The target is pyridoxal phosphate homeostasis protein from Deinococcus radiodurans.

Target sequence: MSVPAVLAGIREAEAQAGRAAGTVRLVAVTKGHSLDEIRGQVLAHGDFPLAENRGQELRDKVAGLPGAEWHFIGPLQRNKIKYLRGVTLVHSIEEPWQAQAIADAAAEWGQAPAVLLQRHNGEGQKHGVLPDDLPAVLREVRATGLEVRGLMAMAPYDDEARAAQVFADTARQAQDLGLVELSMGMSGDYPLAVAAGATLVRVGRSLFA

Starting minibinder sequence: DLTIILPANAPLEIHDDVVLYRNDGKWIFLVYVDGKLQRFEFPISEVKSEAPATAETDDYRASIVALPGGKARIKVEKIKR

In silico complex, binder last:
Amino acid sequence: MSVPAVLAGIREAEAQAGRAAGTVRLVAVTKGHSLDEIRGQVLAHGDFPLAENRGQELRDKVAGLPGAEWHFIGPLQRNKIKYLRGVTLVHSIEEPWQAQAIADAAAEWGQAPAVLLQRHNGEGQKHGVLPDDLPAVLREVRATGLEVRGLMAMAPYDDEARAAQVFADTARQAQDLGLVELSMGMSGDYPLAVAAGATLVRVGRSLFA
Amino acid sequence: DLTIILPANAPLEIHDDVVLYRNDGKWIFLVYVDGKLQRFEFPISEVKSEAPATAETDDYRASIVALPGGKARIKVEKIKR
Repeated sequence: MSVPAVLAGIREAEAQAGRAAGTVRLVAVTKGHSLDEIRGQVLAHGDFPLAENRGQELRDKVAGLPGAEWHFIGPLQRNKIKYLRGVTLVHSIEEPWQAQAIADAAAEWGQAPAVLLQRHNGEGQKHGVLPDDLPAVLREVRATGLEVRGLMAMAPYDDEARAAQVFADTARQAQDLGLVELSMGMSGDYPLAVAAGATLVRVGRSLFA
Repeated sequence: DLTIILPANAPLEIHDDVVLYRNDGKWIFLVYVDGKLQRFEFPISEVKSEAPATAETDDYRASIVALPGGKARIKVEKIKR
């Protein structure tokens, strides 16, 4: 598919959900794609946020496209915090120490990213904050001085009904916590995520093929 | 055989293990039957109060009819071969 085709799908999902066109932003996942592919196949169609899941690849791509809006969506190990310079939104906070490390590094950079908390989806191998722990983790992350905009969730890839439950539960908890950004939905399930209230959808390989 | 009545006003309705949402001009209905997830699609234009719209999977047939108060009734039955 292409960026125009995915955008058309997002706009249709918005309409089916009774949401205004443009309420949902497409986040282009750039993993495994060159700067030339990103320029030609994504940025040629508009100013879309670009997302990376690995620190080294993020750093190199930020250097090659410093004017782009960069997000980080991957796991945060302590040695990866330094690569977040130039990032505007980190989706993947799951422990308060990560937020503190970002806040400390951002003091040196002179700018800080906003963050989302990654909500655990109930799978044993997945990252994320357990739902019962989210209120406490939110308080601790806010105490670092970082702006918390919302939640991120990843659905199970093999069960559409489970995905619906994950997205709906995430949206409900975000509302209960007074958070408005919802990063959820990917190429296989974004219409369902939009119906549940997503504000950011993350699409990768299908944008470039 | 299953009969399920649920609200159908919100873009996404979840009731127990049953999901109903809209996409691509269709109602999408998800339900577990015999431990296996079934997915039924009904064109929105066919979902009316007077007559049921129908859809099939390999092993099951489902029907949906609109009810007063913004609800829907969905029936699922095994296809007899």

All structures and effects on binding here are a prediction model's presumably reasonable guesses, not measurements.

The first design makes four mutations in the binder, H15→V/N23→F/V31→I/A51→K. Of the old residues, only N23 steadily touches the target, at P191. Carrying these mutations, the binder is predicted to attach slightly less firmly, so the starting sequence remains the current lead. F23 reaches across the target's G9, E12, A13 and P191, but the binder's P11 loses its hold on target residues A17 and A195. That trade may explain the dip, though no single mutation can be blamed.

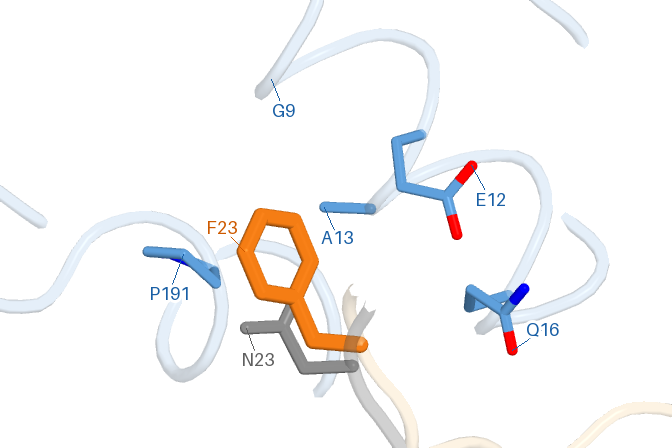
N23→F, with the old side chain in gray, the new one in orange, and target residues G9, E12, A13, Q16 and P191 in blue. Only one of the repeated predictions is pictured each time, with dashes for its possible hydrogen bonds; the text goes by what most predictions agree on, which may be fewer bonds.

Consider E13→S/N23→F/S45→E/K48→R, where N23 is again the only replaced residue in steady contact. Relative to the current lead, predicted affinity is essentially unmoved, and the mutations are dropped. F23 covers the same patch as before, and this time the binder's P11 stays put. New hydrogen bonds to the target's Q16 and Q165 bring no evident net benefit.

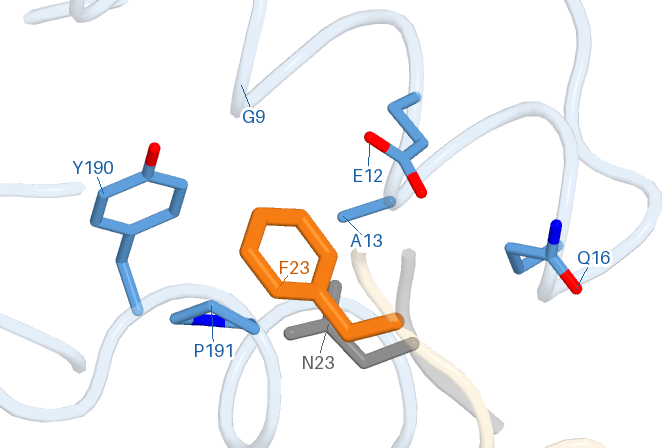
N23→F among target residues G9, E12, A13, Q16, Y190 and P191.

Next comes N23→F alone, swapping the small polar side chain beside the target's P191 for an aromatic ring. Modelled binding stays about the same, as does the current lead. The ring makes its wider contact, and the backbone at binder positions 24 and 25 hydrogen bonds to the target's E12. However, contacts with target residues A195, Q16 and A161 are lost elsewhere, so gains and losses may cancel.

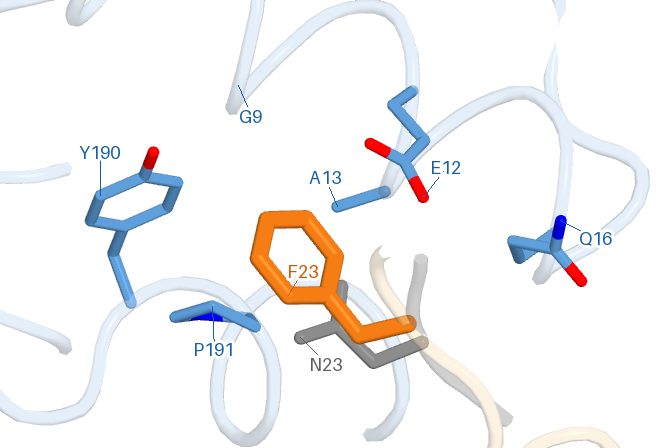
N23→F on its own, with target residues including G9, E12, A13 and P191.

I14→Q/V19→M/L30→K/R39→H alters four of the binder's strands. I14 rests on the target's A164 and Q165, V19 on its A161 and A164, and L30 on its E160 and A161, while R39 forms a salt bridge with that same E160. With these mutations in place, the binder is expected to bind far more loosely, and they are discarded. The model finds no convincing placement for it. Probably the small alanines on this target helix need a snug nonpolar cover, which the mutations disturb while also removing the arginine that paired with the target's E160.

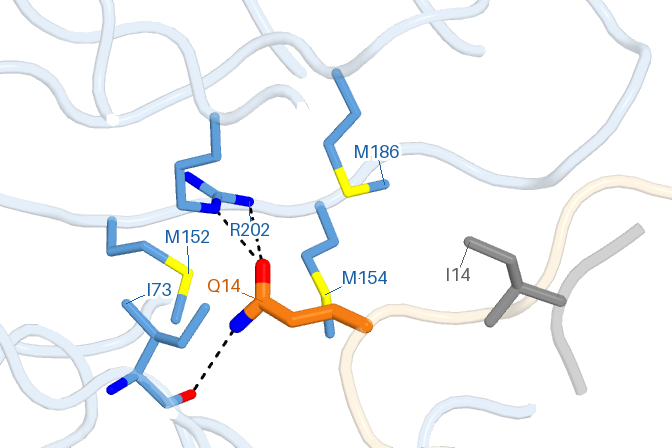
I14→Q, with the old binder laid onto the new pose and target residues I73, M152, M154, M186 and R202 drawn.

D24→G removes a negative charge from a binder loop that lies close to the target's negative E12. The resulting binder is predicted to attach about as firmly as the current lead, which stays. The glycine only grazes the target's E12 and Q16. Easing this repulsion seems to be too little by itself.

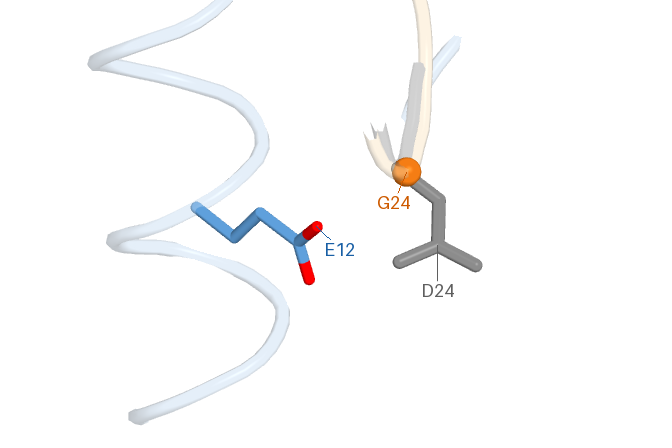
D24→G beside the target's E12.

Take L6→F, which enlarges a residue on the binder's first strand that has no steady contact with the target. Computed affinity is lowered, and the leucine is kept. F6 makes no lasting contact either, but the interface shifts: among other changes, the binder's P11 and Y32 come away from the target's A195 and A161, respectively. The larger ring may disturb the binder's own packing.

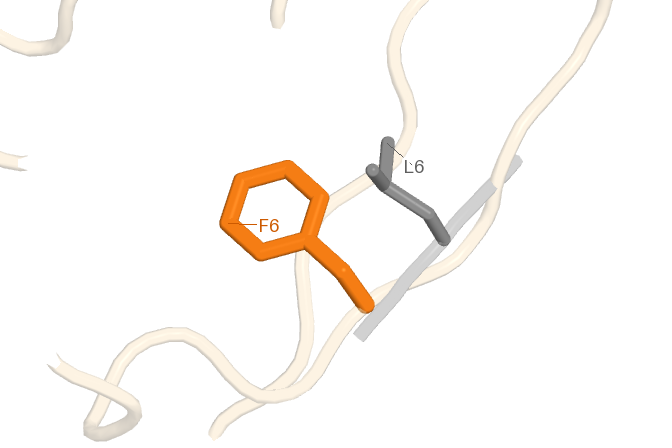
L6→F, with no target residue near enough to draw.

The next design is L2→I/D16→N/N23→F/D24→G. In the current lead, L2 has no steady partner, D16 brushes the target's Q165, N23 lies against its P191, and D24 sits near its E12. Predicted binding improves, and this becomes the current lead. F23 spans the target's G9, E12, A13 and P191, and the backbones of binder residues G24 and G25 hydrogen bond to that E12. I2 and N16 make no steady contact. Neither N23→F nor D24→G helped alone, so perhaps the ring pays off only once the neighboring repulsion is gone. The other two mutations could also contribute.

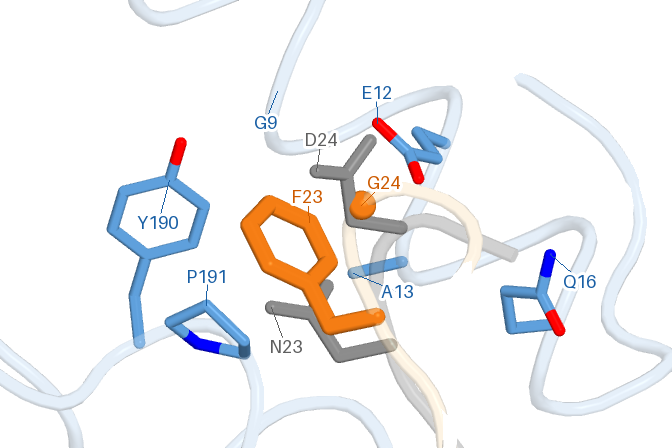
N23→F and D24→G, with target residues including G9, E12, A13 and P191.

G69→D/K75→E makes the binder more negative at a loop position and a strand position, neither in steady contact with the target. Once the pair is introduced, the binder is modelled to bind more tightly, and it takes over as the current lead. The new side chains also stay clear of the target, so the contacts don't explain the gain.

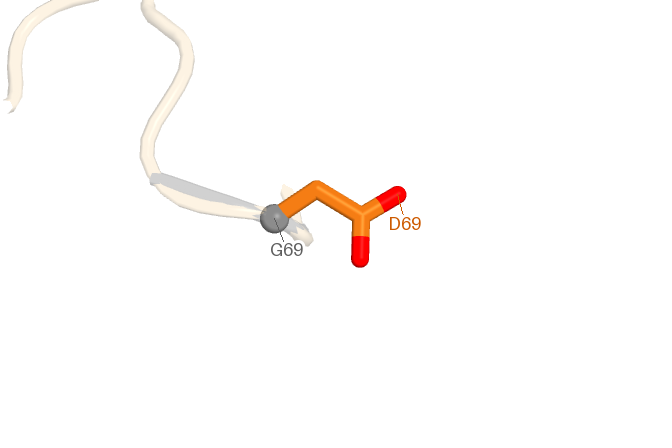
G69→D, with no target residue within drawing range.

I14→Q, now by itself, puts a polar amide where the binder's isoleucine meets the target's A164 and Q165. Carrying it, the binder is predicted to attach far less firmly, so I14 stays. No reliable bound arrangement emerges. This one mutation is enough to undo the modelled interface, which suggests that I14 is a hydrophobic anchor. It could also account for the earlier collapse that included it, although that doesn't clear the other three mutations.

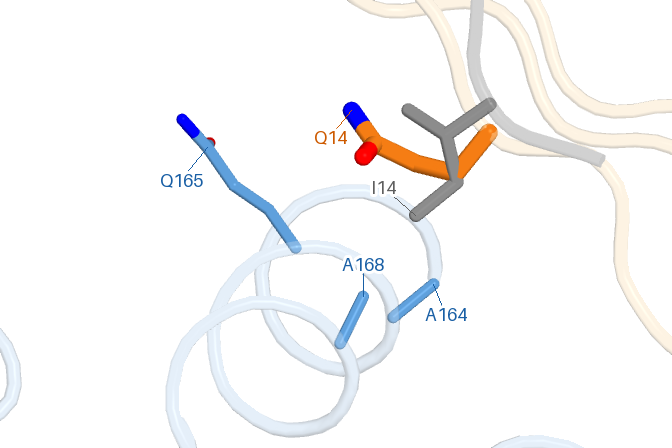
I14→Q with target residues A164, Q165 and A168.

Now consider L12→F, at a binder loop residue that nestles against the target's L192, A195 and A196. Expected affinity falls sharply, and the mutation is rejected. F12 keeps those partners and adds the target's A164 and A168. Elsewhere, though, binder residues P11, F23 and G24 lose their respective contacts with the target's A195, G9 and E12, the last of them a hydrogen bond. The ring may act as a wedge, touching more of the target while prying other parts of the binder away.

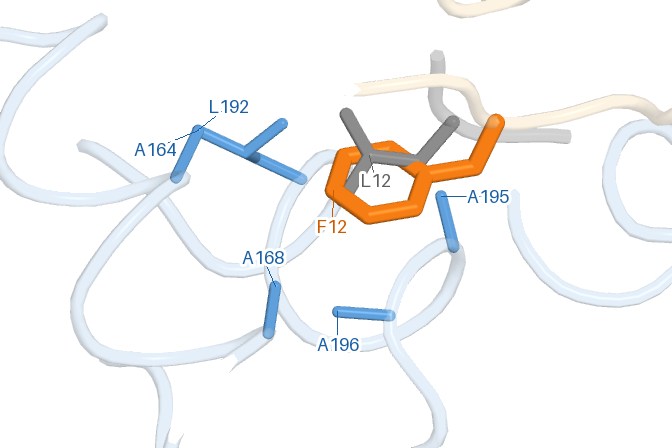
L12→F among target residues A164, A168, L192, A195 and A196.

I5→E/W27→V changes two binder strand residues that have no lasting contact with the target. Computed binding improves slightly, and both mutations join the current lead. Neither new residue engages the target, although the binder's Y21 now also packs against the target's E160. A subtle adjustment of the sheet is possible, but the two mutations' roles can't be separated.

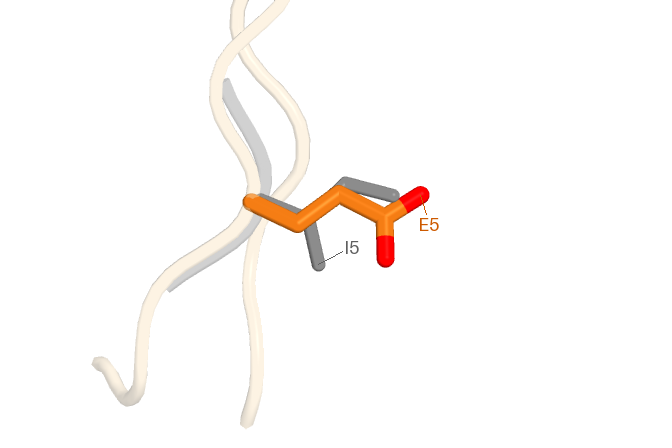
I5→E, with no target residue close enough to show.

In I14→T/Y21→M, the old I14 covers the target's A164 and Q165, while Y21 hydrogen bonds to the target's E160 and lies against both it and L192. With this pair in place, the binder is predicted to bind far more loosely, and the current lead stands. The model cannot settle on a trustworthy complex. Threonine is branched like isoleucine but smaller and more polar, which fits the idea that position 14 needs nonpolar bulk. Methionine lacks tyrosine's ring and hydroxyl, however, so either mutation or both could be responsible.

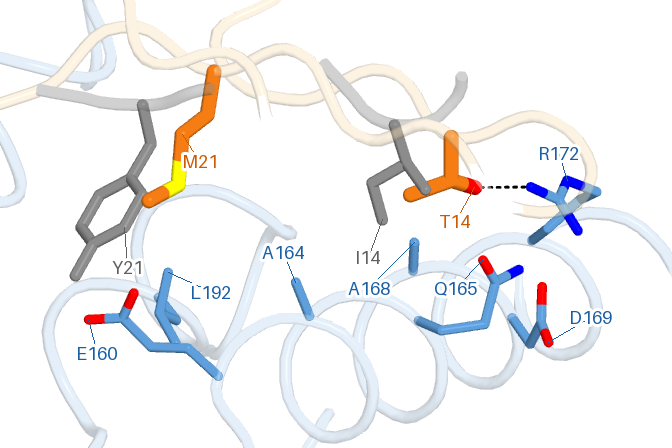
I14→T and Y21→M, with target residues including E160, A164, Q165 and L192.

A51→R places a long, positive side chain at a binder loop position with no steady target contact. This binder is expected to attach with roughly equal firmness, and the mutation is not kept. R51 finds no partner on the target, which probably explains why so little changes.

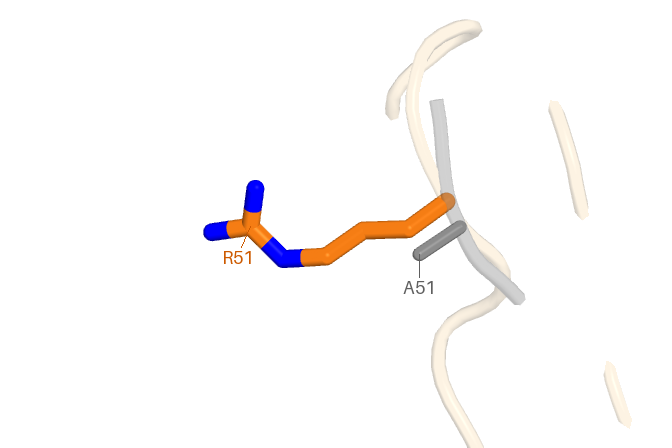
A51→R, with no target residue near enough to appear.

Consider P11→I/Y21→F. The binder's P11 sits on the target's A17 and A195, and its Y21 contacts the target's L192 and hydrogen bonds to E160. Predicted affinity is greatly lowered, so both original residues stay. I11 touches the target's Q16 and A17 but not A195, while F21 keeps only L192. Losing the tyrosine hydroxyl plausibly costs the grip on the target's E160, and losing proline may loosen the loop, but neither effect is isolated here.

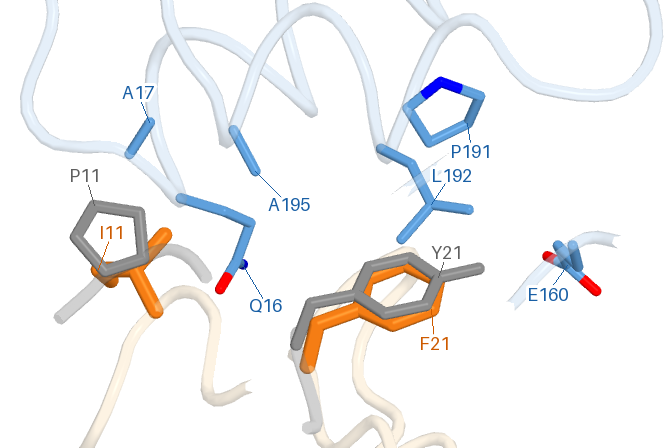
P11→I and Y21→F with target residues Q16, A17, E160, P191, L192 and A195.

I44→Q replaces a binder loop isoleucine that just skims the target's Q16. Modelled binding improves slightly, making this the current lead. Q44 forms a hydrogen bond with that Q16, probably a better match for a polar neighbor than a glancing hydrocarbon contact. The same swap was very damaging at binder position 14, a reminder that a substitution's value depends on what it faces.

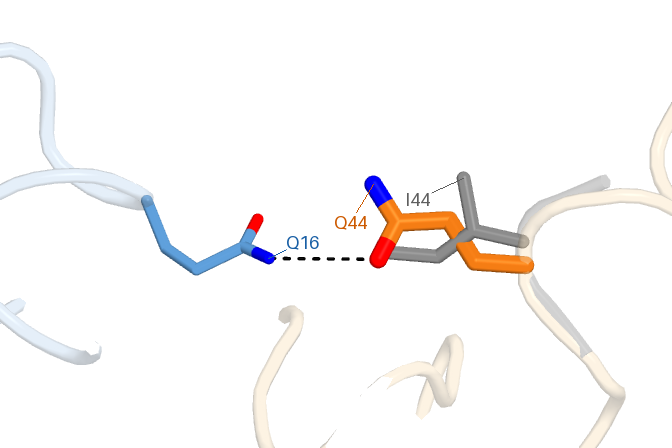
I44→Q beside the target's Q16.

K80→N removes a positive charge near the binder's C terminus, where the lysine has no steady target contact. With it, the binder is predicted to bind much as before, and the current lead is retained. N80 doesn't engage the target either, consistent with a position that matters little to the interface.

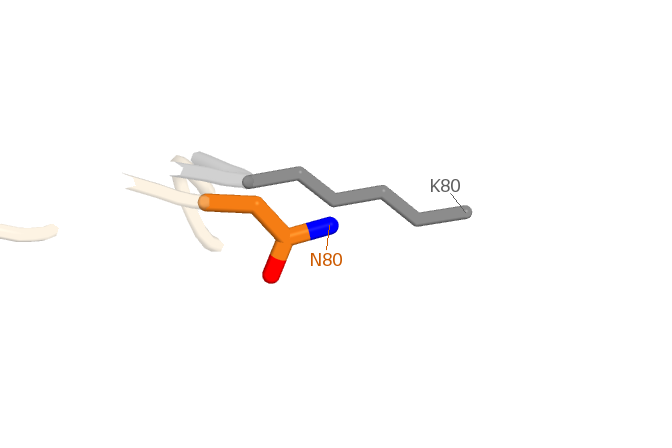
K80→N, with no target residue close enough to draw.

The best design overall carries L2→I/I5→E/D16→N/N23→F/D24→G/W27→V/I44→Q/G69→D/K75→E. It is predicted to bind far better than the starting minibinder, and the model is confident in its interface.

Final sequence: DITIELPANAPLEIHNDVVLYRFGGKVIFLVYVDGKLQRFEFPQSEVKSEAPATAETDDYRASIVALPDGKARIEVEKIKR

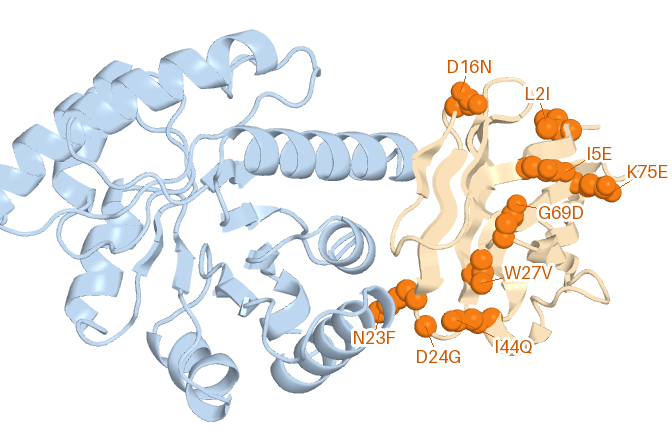
The whole final complex, with the target in pale blue, the binder in pale orange, and side chains that differ from the start as orange spheres.

What the predictions favor on this target is, first, a close nonpolar fit over its alanine-rich helices. Binder residues I14, V19, L30 and L37 cover the area around the target's A161 and A164, while P11 and L12 cover the target's A17, A195 and A196. The evidence is clearest for a hydrophobic side chain at position 14 and for leucine over a bulkier ring at position 12.

Around that core, the favored design gives the target's polar residues matching partners. The binder's Y21 and R39 meet the target's E160 with a hydrogen bond and a salt bridge, its Y32 hydrogen bonds to the target's D159, and its Q44 to the target's Q16. Of these, only Q44 was tested by itself. An aromatic F23 on the binder spans the target's G9, E12, A13 and P191, but comes with a predicted gain only in a combination that includes glycine at position 24.

The predictions argue against making binder position 14 polar, putting phenylalanine at positions 6 or 12, and, less certainly, giving up the partners of the target's E160. They also reward some changes away from the interface for reasons the contacts don't reveal. Above all, they favor new contacts that leave the existing ones intact.